Side-chain replacements in a minibinder against a histidine phosphatase family protein

The target was a histidine phosphatase family protein.

Target sequence: MTTICLVRHGETDWNLLGKIQGKTDIPLNDTGRKQADECGAYLNADDYDILISSPMKRAKETAEIINSYLNLPVIEMADFAERAFGDGEGLTLEERIKKYPDGNYPNQEEREDFNNRVMTGIKKVCDAYPNERVLLVAHGAVIGMILSNLSNGEIGSGKTKLMNACISNIHFEEDQWEIKDYNQVRHLSSFAEKGSI

Starting binder sequence: GIFEFEIDGVEYEFDAEVRHLSSDDSDYVLDDLRALLRGEKPEAISGFRDFVLSLKADGYQVDVADELLDDPLNLIEVLYELVGDDD

Backbone model:
């Protein structure tokens, strides 16, 4: 059995400003570092065997802060880098609506290519770590794509707003995936009881 | 909390705990919101507006004044913040 605890990176200034990031390598802001710290304090080192991170700064720094608590072996996998959004990167939602109303950004990574890259990465993890408990730090579109594939489209991409530093747990057993939970934020002080939406 | 609503015969369910919006007629809810942007479902605007107002009435913080939700761009920005991918 392989278990994967998926963590979306902490907040960046572009998350706060509503600017799509993609492959633009924006670092964590102060809130994002606090969120990563809260993840690390919440997670238990005895529950995990390995930490895998996207190579992008925001994911890598999130992983490094978490790992100051857990002291796990660390591997970077480019398979889990965020989707490239091409000419959409750096634009707010209003700017994207006005400039690209059909949601197609020149030079974006095609959805099928992105899907294949991410799900190949998941297969590599299961093949390499068939009896390991994996902590995987990545991005909103990456985690959304994973959840969508594993739920036949019921959860994830286009239906679920994955919060910064949220936790989602997926288990692979007997050639089947199970989504145990998703978008968990109870460890985060950033999200009030009936909080900001 | 769970919020259920219907627009033009399509049933929607929003689970605020996990920020998840589903419908019985679509496999990809974001496409429904994009149809609003293109003006393809003008009758749905009031339905989604009423949903956002019900969130506010139940105590959820939405950073747009009620009267601004009559503007489709403001409404769509709020809806994207509820269910959109902004990474």
């Amino acid at each position: 059995m392989t278990t994967i605890c998926l963590v979306r990176h902490g907040e960046t200034d572009w998350n706060l400003l509503g600017k799509i990031q993609g492959k633009t390598d924006i670092p964590l802001n102060d809130t994002g570092r606090k969120q990563a710290d809260e993840c690390g304090a919440y997670l238990n080192a005895d529950d995990y065997d390995i930490l895998i991170s996207s190579p992008m700064k925001r994911a890598k720094e999130t992983a490094e802060i978490i790992n100051s608590y857990l002291n796990l072996p660390v591997i970077e996998m480019a398979d889990f880098a965020e989707r490239a959004f091409g000419d959409g990167e750096g634009l707010t939602l209003e700017e994207r609506i006005k400039k690209y109303p059909d949601g197609n950004y020149p030079n974006q990574e095609e959805r099928e290519d992105f899907n294949n890259r991410v799900m190949t990465g998941i297969k590599k993890v299961c093949d390499a770590y068939p009896n390991e408990r994996v902590l995987l730090v990545a991005h909103g579109a990456v985690i959304g794509m994973i959840l969508s594939n594993l739920s036949n489209g019921e959860i994830g991409s286009g239906k679920t707003k994955l919060m910064n530093a949220c936790i989602s747990n997926i288990h692979f057993e007997e050639d089947q995936w199970e989504i145990k939970d998703y978008n968990q934020v109870r460890h985060l002080s950033s999200f009030a009881e009936k909080g900001s939406i | 909390g769970i919020f259920e609503f219907e627009i033009d015969g399509v049933e929607y369910e929003f689970d605020a705990e996990v920020r998840h919006l589903s419908s019985d007629d679509s496999d990809y809810v974001l496409d429904d919101l994009r149809a609003l942007l293109r003006g393809e479902k003008p009758e749905a605007i009031s339905g989604f507006r009423d949903f956002v107002l019900s969130l506010k009435a139940d105590g959820y913080q939405v950073d747009v004044a009620d009267e601004l939700l009559d503007d489709p761009l403001n409404l769509i920005e709020v809806l994207y913040e509820l269910v959109g991918d902004d990474d």

All structures and outcomes described here were computed, and none was measured experimentally.

1. The first mutant carried p.Val83Ile in binder helix 4, where valine grazed target Lys159, Thr160 and Lys161. It was predicted to associate about as readily as the starting design, which remained the incumbent, or best design so far. Isoleucine also brushed target Gly158, but its extra carbon apparently added little useful packing.

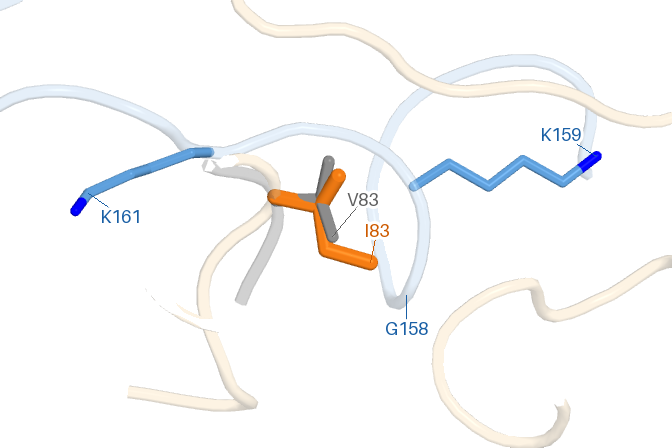
The p.Val83Ile site, with the old side chain in gray, the new one in orange, and target Gly158, Lys159 and Lys161 in blue. Each close-up shows one of several predicted models, with close polar atoms joined by dashes; the text goes by what most predictions agree on, which may be fewer bonds.

2. The replacement p.Val29Thr altered a helix 1 valine that rested against target Lys159. It greatly hurt predicted binding and was discarded. No reliable pose emerged. Threonine resembles valine in shape but exchanges a methyl for a hydroxyl, so the site probably needed a nonpolar surface.

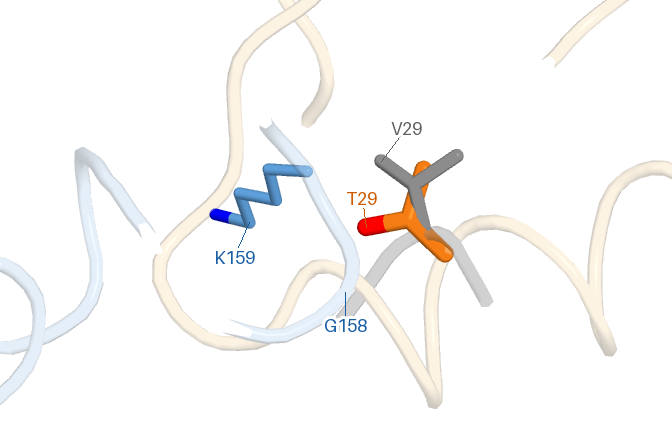
The p.Val29Thr mutant laid onto the earlier pose, with target Gly158 and Lys159.

3. In helix 4, p.Tyr80Ser replaced a tyrosine that lay against target Leu93. Computed affinity weakened sharply, and tyrosine was retained. The mutant could not be placed confidently on the target. Serine was probably too small and polar to cover the leucine as the aromatic ring had.

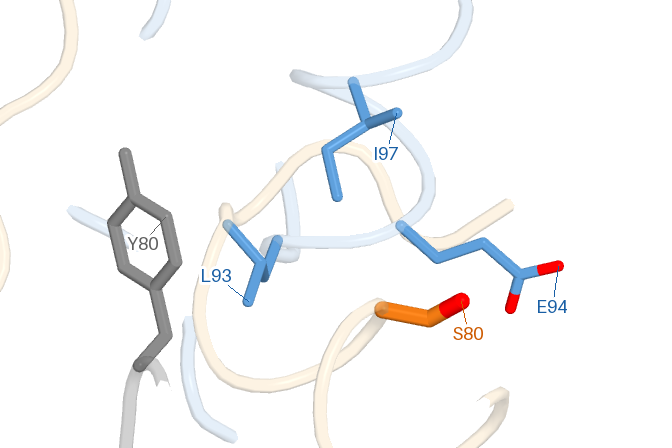
The p.Tyr80Ser mutant laid onto the earlier pose, with target Leu93, Glu94 and Ile97.

4. In strand 2, p.Phe14Tyr changed a phenylalanine with no persistent target contact. With this replacement the design became a tighter binder in the prediction, and it took over as the incumbent. Tyr14 lightly touched target Ile197, while binder Arg19 lost its packing with that residue and binder Leu73 lost its packing with target Ile97. The added hydroxyl may have adjusted how the binder sat, but the contacts did not explain the gain.

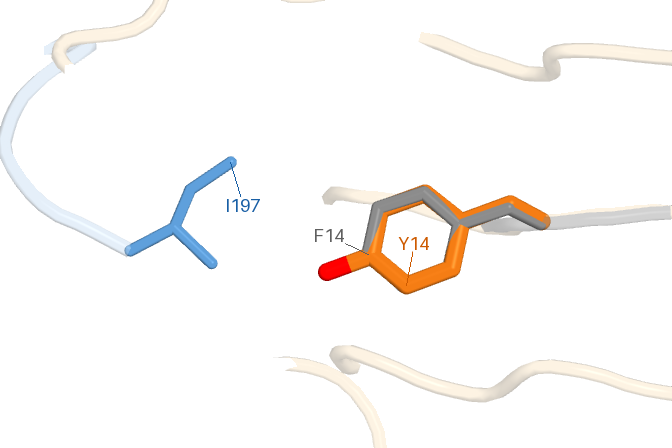
The p.Phe14Tyr site with target Ile197.

5. The replacement p.Glu77Leu removed a helix 4 glutamate that touched target Leu93 and lay near the like charge of target Glu94. For predicted binding it was essentially inconsequential, and the incumbent stood. Leucine packed against target Leu93, Glu94 and Ile97, and binder Tyr80 also reached Ile97. Relieving a repulsion and adding packing can both help, but these charges may already have been screened by water.

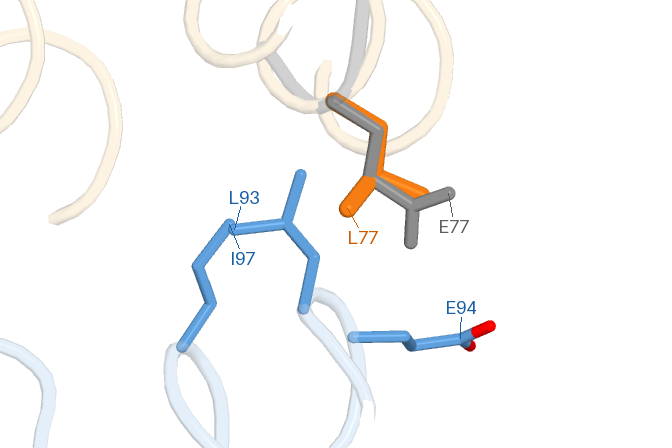
The p.Glu77Leu site with target Leu93, Glu94 and Ile97.

6. One helical turn along, p.Glu81Leu replaced a glutamate that leaned on target Leu93 and formed a salt bridge with target Lys161. With leucine included, the binder was expected to underperform the incumbent badly, and it was set aside. Its pose was uncertain. Leucine could offer nonpolar packing but could not pair with lysine, which suggested that the charge mattered.

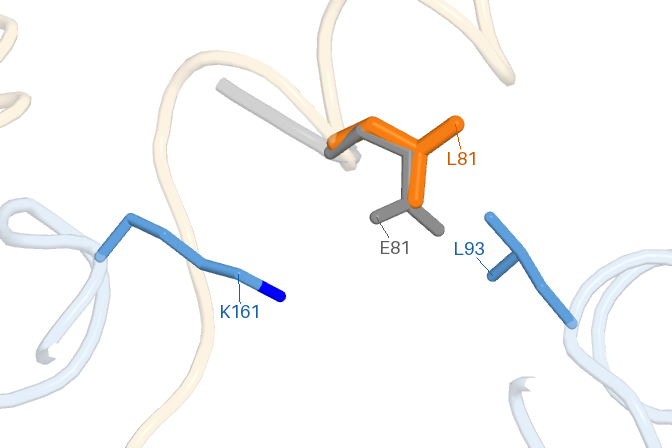
The p.Glu81Leu mutant laid onto the earlier pose, with target Leu93 and Lys161.

7. In strand 3, p.Leu21Ile changed a residue whose backbone was hydrogen-bonded to that of target Lys159. The mutant was predicted to associate far less readily than the incumbent and was dropped. No dependable pose was found. Although the bond involved only main-chain atoms, moving the side-chain branch closer to the backbone may have disturbed the packing that positioned the strand.

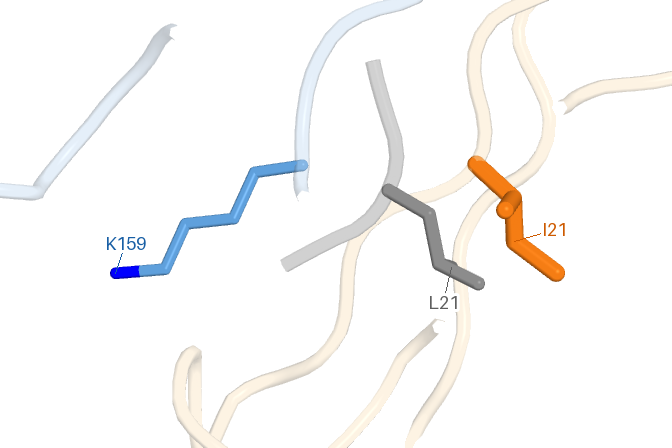
The p.Leu21Ile site with target Lys159.

8. The replacement p.Gly59Tyr fell in a binder loop, where glycine skimmed target Lys194. It severely hurt modelled binding and was not kept. Tyrosine found no stable target contact, and the pose shifted. Binder Leu37 left target Ile97, and binder Asp58 lost its hydrogen bond and salt bridge to target Lys194. The loop may have needed glycine's small size or its unusual backbone freedom.

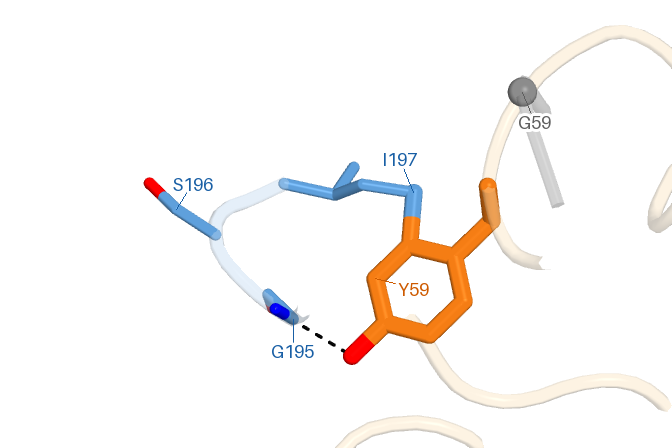
The p.Gly59Tyr site, with the old binder laid onto the new pose beside target Gly195, Ser196 and Ile197.

9. The next mutant carried p.Val83His, at a valine that packed against target Lys159 in the incumbent. Predicted affinity weakened greatly, so valine stayed. The complex could not be modelled with confidence. A wider, more polar ring probably fitted poorly where valine and, in the starting design, isoleucine had been accommodated.

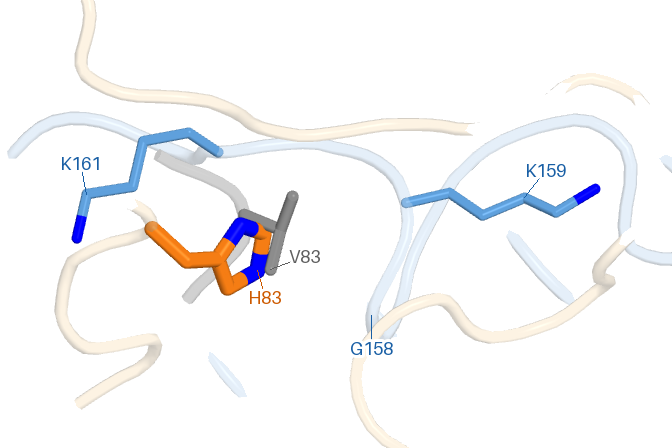
The p.Val83His site with target Gly158, Lys159 and Lys161.

10. In helix 2, p.Asp58Glu lengthened a residue that held target Lys194 through a salt bridge and a backbone hydrogen bond. The design became neither appreciably tighter nor weaker in the prediction, and the incumbent remained. Glu58 made no lasting target contact, and binder Glu77 left target Leu93. Binder Arg34 gained a hydrogen bond to the backbone of target Asp102, while binder Asp87 approached the like charge of target Glu82. The bonds to Lys194 thus seemed dispensable or replaceable, so their loss alone probably did not explain the result for p.Gly59Tyr.

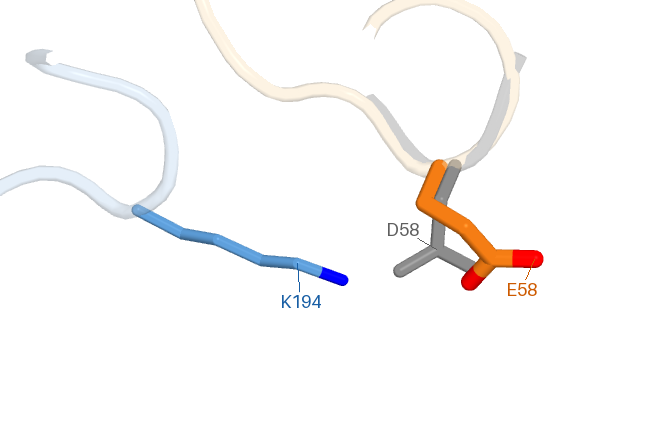
The p.Asp58Glu site with target Lys194.

11. In strand 3, p.His20Asn replaced a histidine that packed against target Lys159 and hydrogen-bonded to target Thr160 and the backbone of Glu154. For predicted binding it was highly beneficial, and this mutant, still carrying Tyr14, became the incumbent. Asparagine preserved those contacts and added packing with target Ile155 and Tyr182, while binder Tyr80 reached target Ile97. The compact amide probably allowed a closer fit while satisfying the same polar partners.

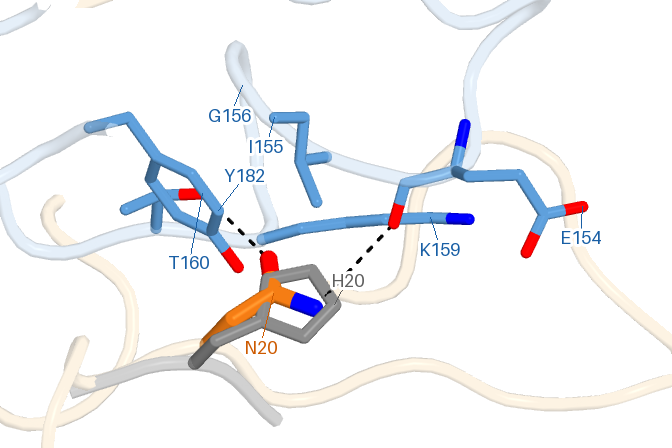
The p.His20Asn site with target Glu154, Ile155, Gly156, Lys159, Thr160 and Tyr182.

12. The replacement p.Val83Ile recurred, now alongside Tyr14 and Asn20, with the valine resting on target Lys159. With it included, the binder was expected to underperform the incumbent, and it was rejected. Isoleucine kept that packing and gained a main-chain hydrogen bond with target Lys161. Binder Arg34 met target Gly103 and binder Asp87 bonded to the backbone of target Gln21, but binder Tyr80 lost target Ile97. The altered interface may have had less room for a replacement tolerated earlier.

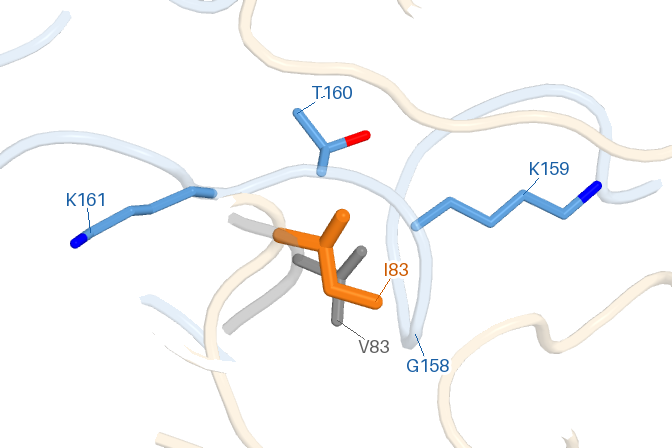
The p.Val83Ile site with target Gly158, Lys159, Thr160 and Lys161.

13. The replacement p.Glu81Leu also recurred, at a glutamate still touching target Leu93 and paired with target Lys161. The mutant was predicted to associate far less readily than the incumbent, so glutamate stayed. Again no trustworthy pose emerged. The same result in both backgrounds strengthened the inference that the salt bridge mattered.

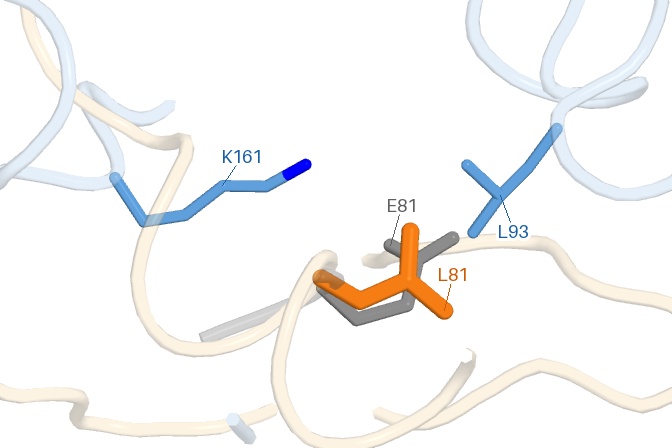
The p.Glu81Leu mutant superimposed on the earlier pose, beside target Leu93 and Lys161.

14. In a binder loop, p.Val62Asn changed a valine in only faint contact with target Gly195. It greatly hurt computed binding and was discarded. The binder had no well-defined placement. So slight a contact did not explain the loss, though valine may have supported the binder's own fold.

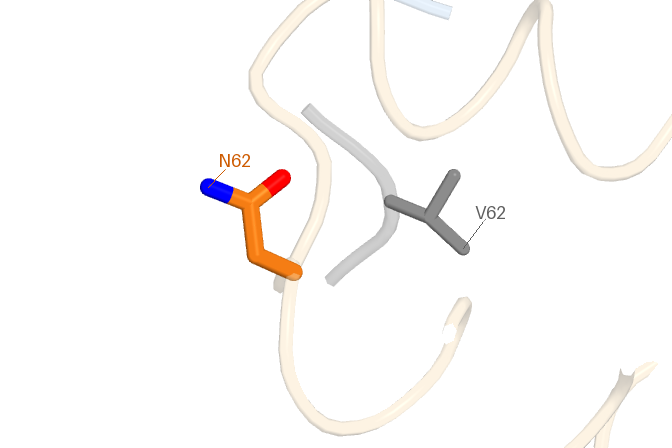
The p.Val62Asn mutant laid onto the earlier pose, with no target residue near enough to draw.

15. In strand 3, p.Arg19Lys replaced an arginine that paired backbones with target Lys161, lay against target Met163 and hydrogen-bonded to the backbone of target Ser196. Predicted affinity weakened sharply, and the incumbent stood. No pose could be assigned confidently. Lysine kept the positive charge, so arginine's reach and flat, hydrogen-bonding guanidinium group were probably what counted.

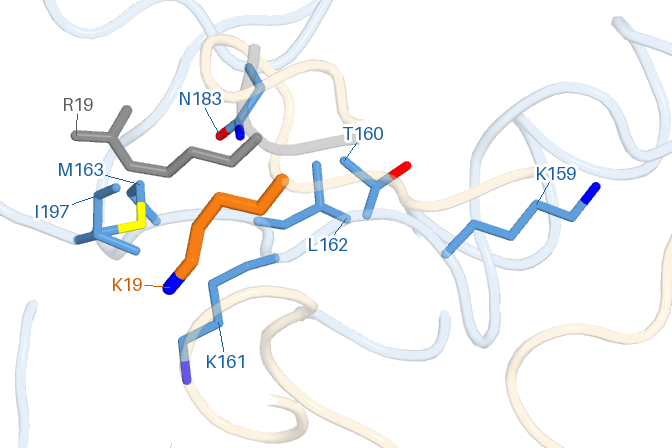
The p.Arg19Lys mutant laid onto the earlier pose, with target residues including Lys161, Met163, Asn183 and Ile197.

The best design overall combined p.Phe14Tyr and p.His20Asn. It was predicted to bind far better than the starting design, with a confidently modelled interface.

Final binder sequence: GIFEFEIDGVEYEYDAEVRNLSSDDSDYVLDDLRALLRGEKPEAISGFRDFVLSLKADGYQVDVADELLDDPLNLIEVLYELVGDDD

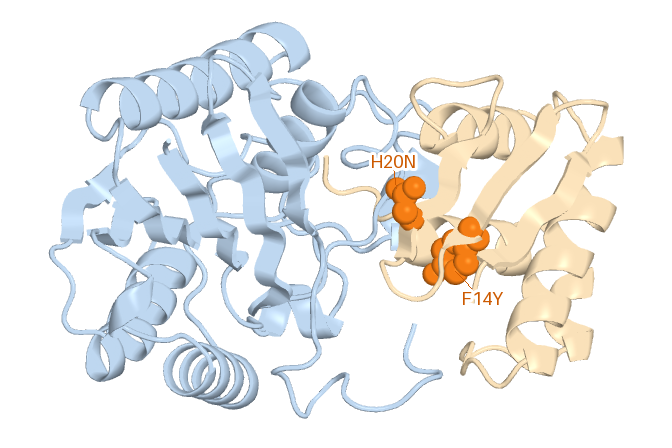
The whole final complex, with the target in pale blue, the binder in pale orange, and binder Tyr14 and Asn20 as orange spheres.

The predictions favored a binder whose strand 3 paired backbones with target Lys159 and Lys161, carrying arginine at 19, a compact amide at 20 and leucine at 21. Elsewhere on the binder they favored small nonpolar valines at 29 and 83 against target Lys159, an aromatic ring at 80 over target Leu93 and Ile97, and an acid at 81 for target Lys161. Tyrosine at 14, glycine at 59 and valine at 62 were preferred despite little target contact, whereas positions 58 and 77 tolerated the replacements tried. The predictions argued against polar replacements at binder positions 29 and 62, added bulk at 59 or 83, loss of the ring at 80 or the charge at 81, and even the seemingly conservative lysine at 19 and isoleucine at 21.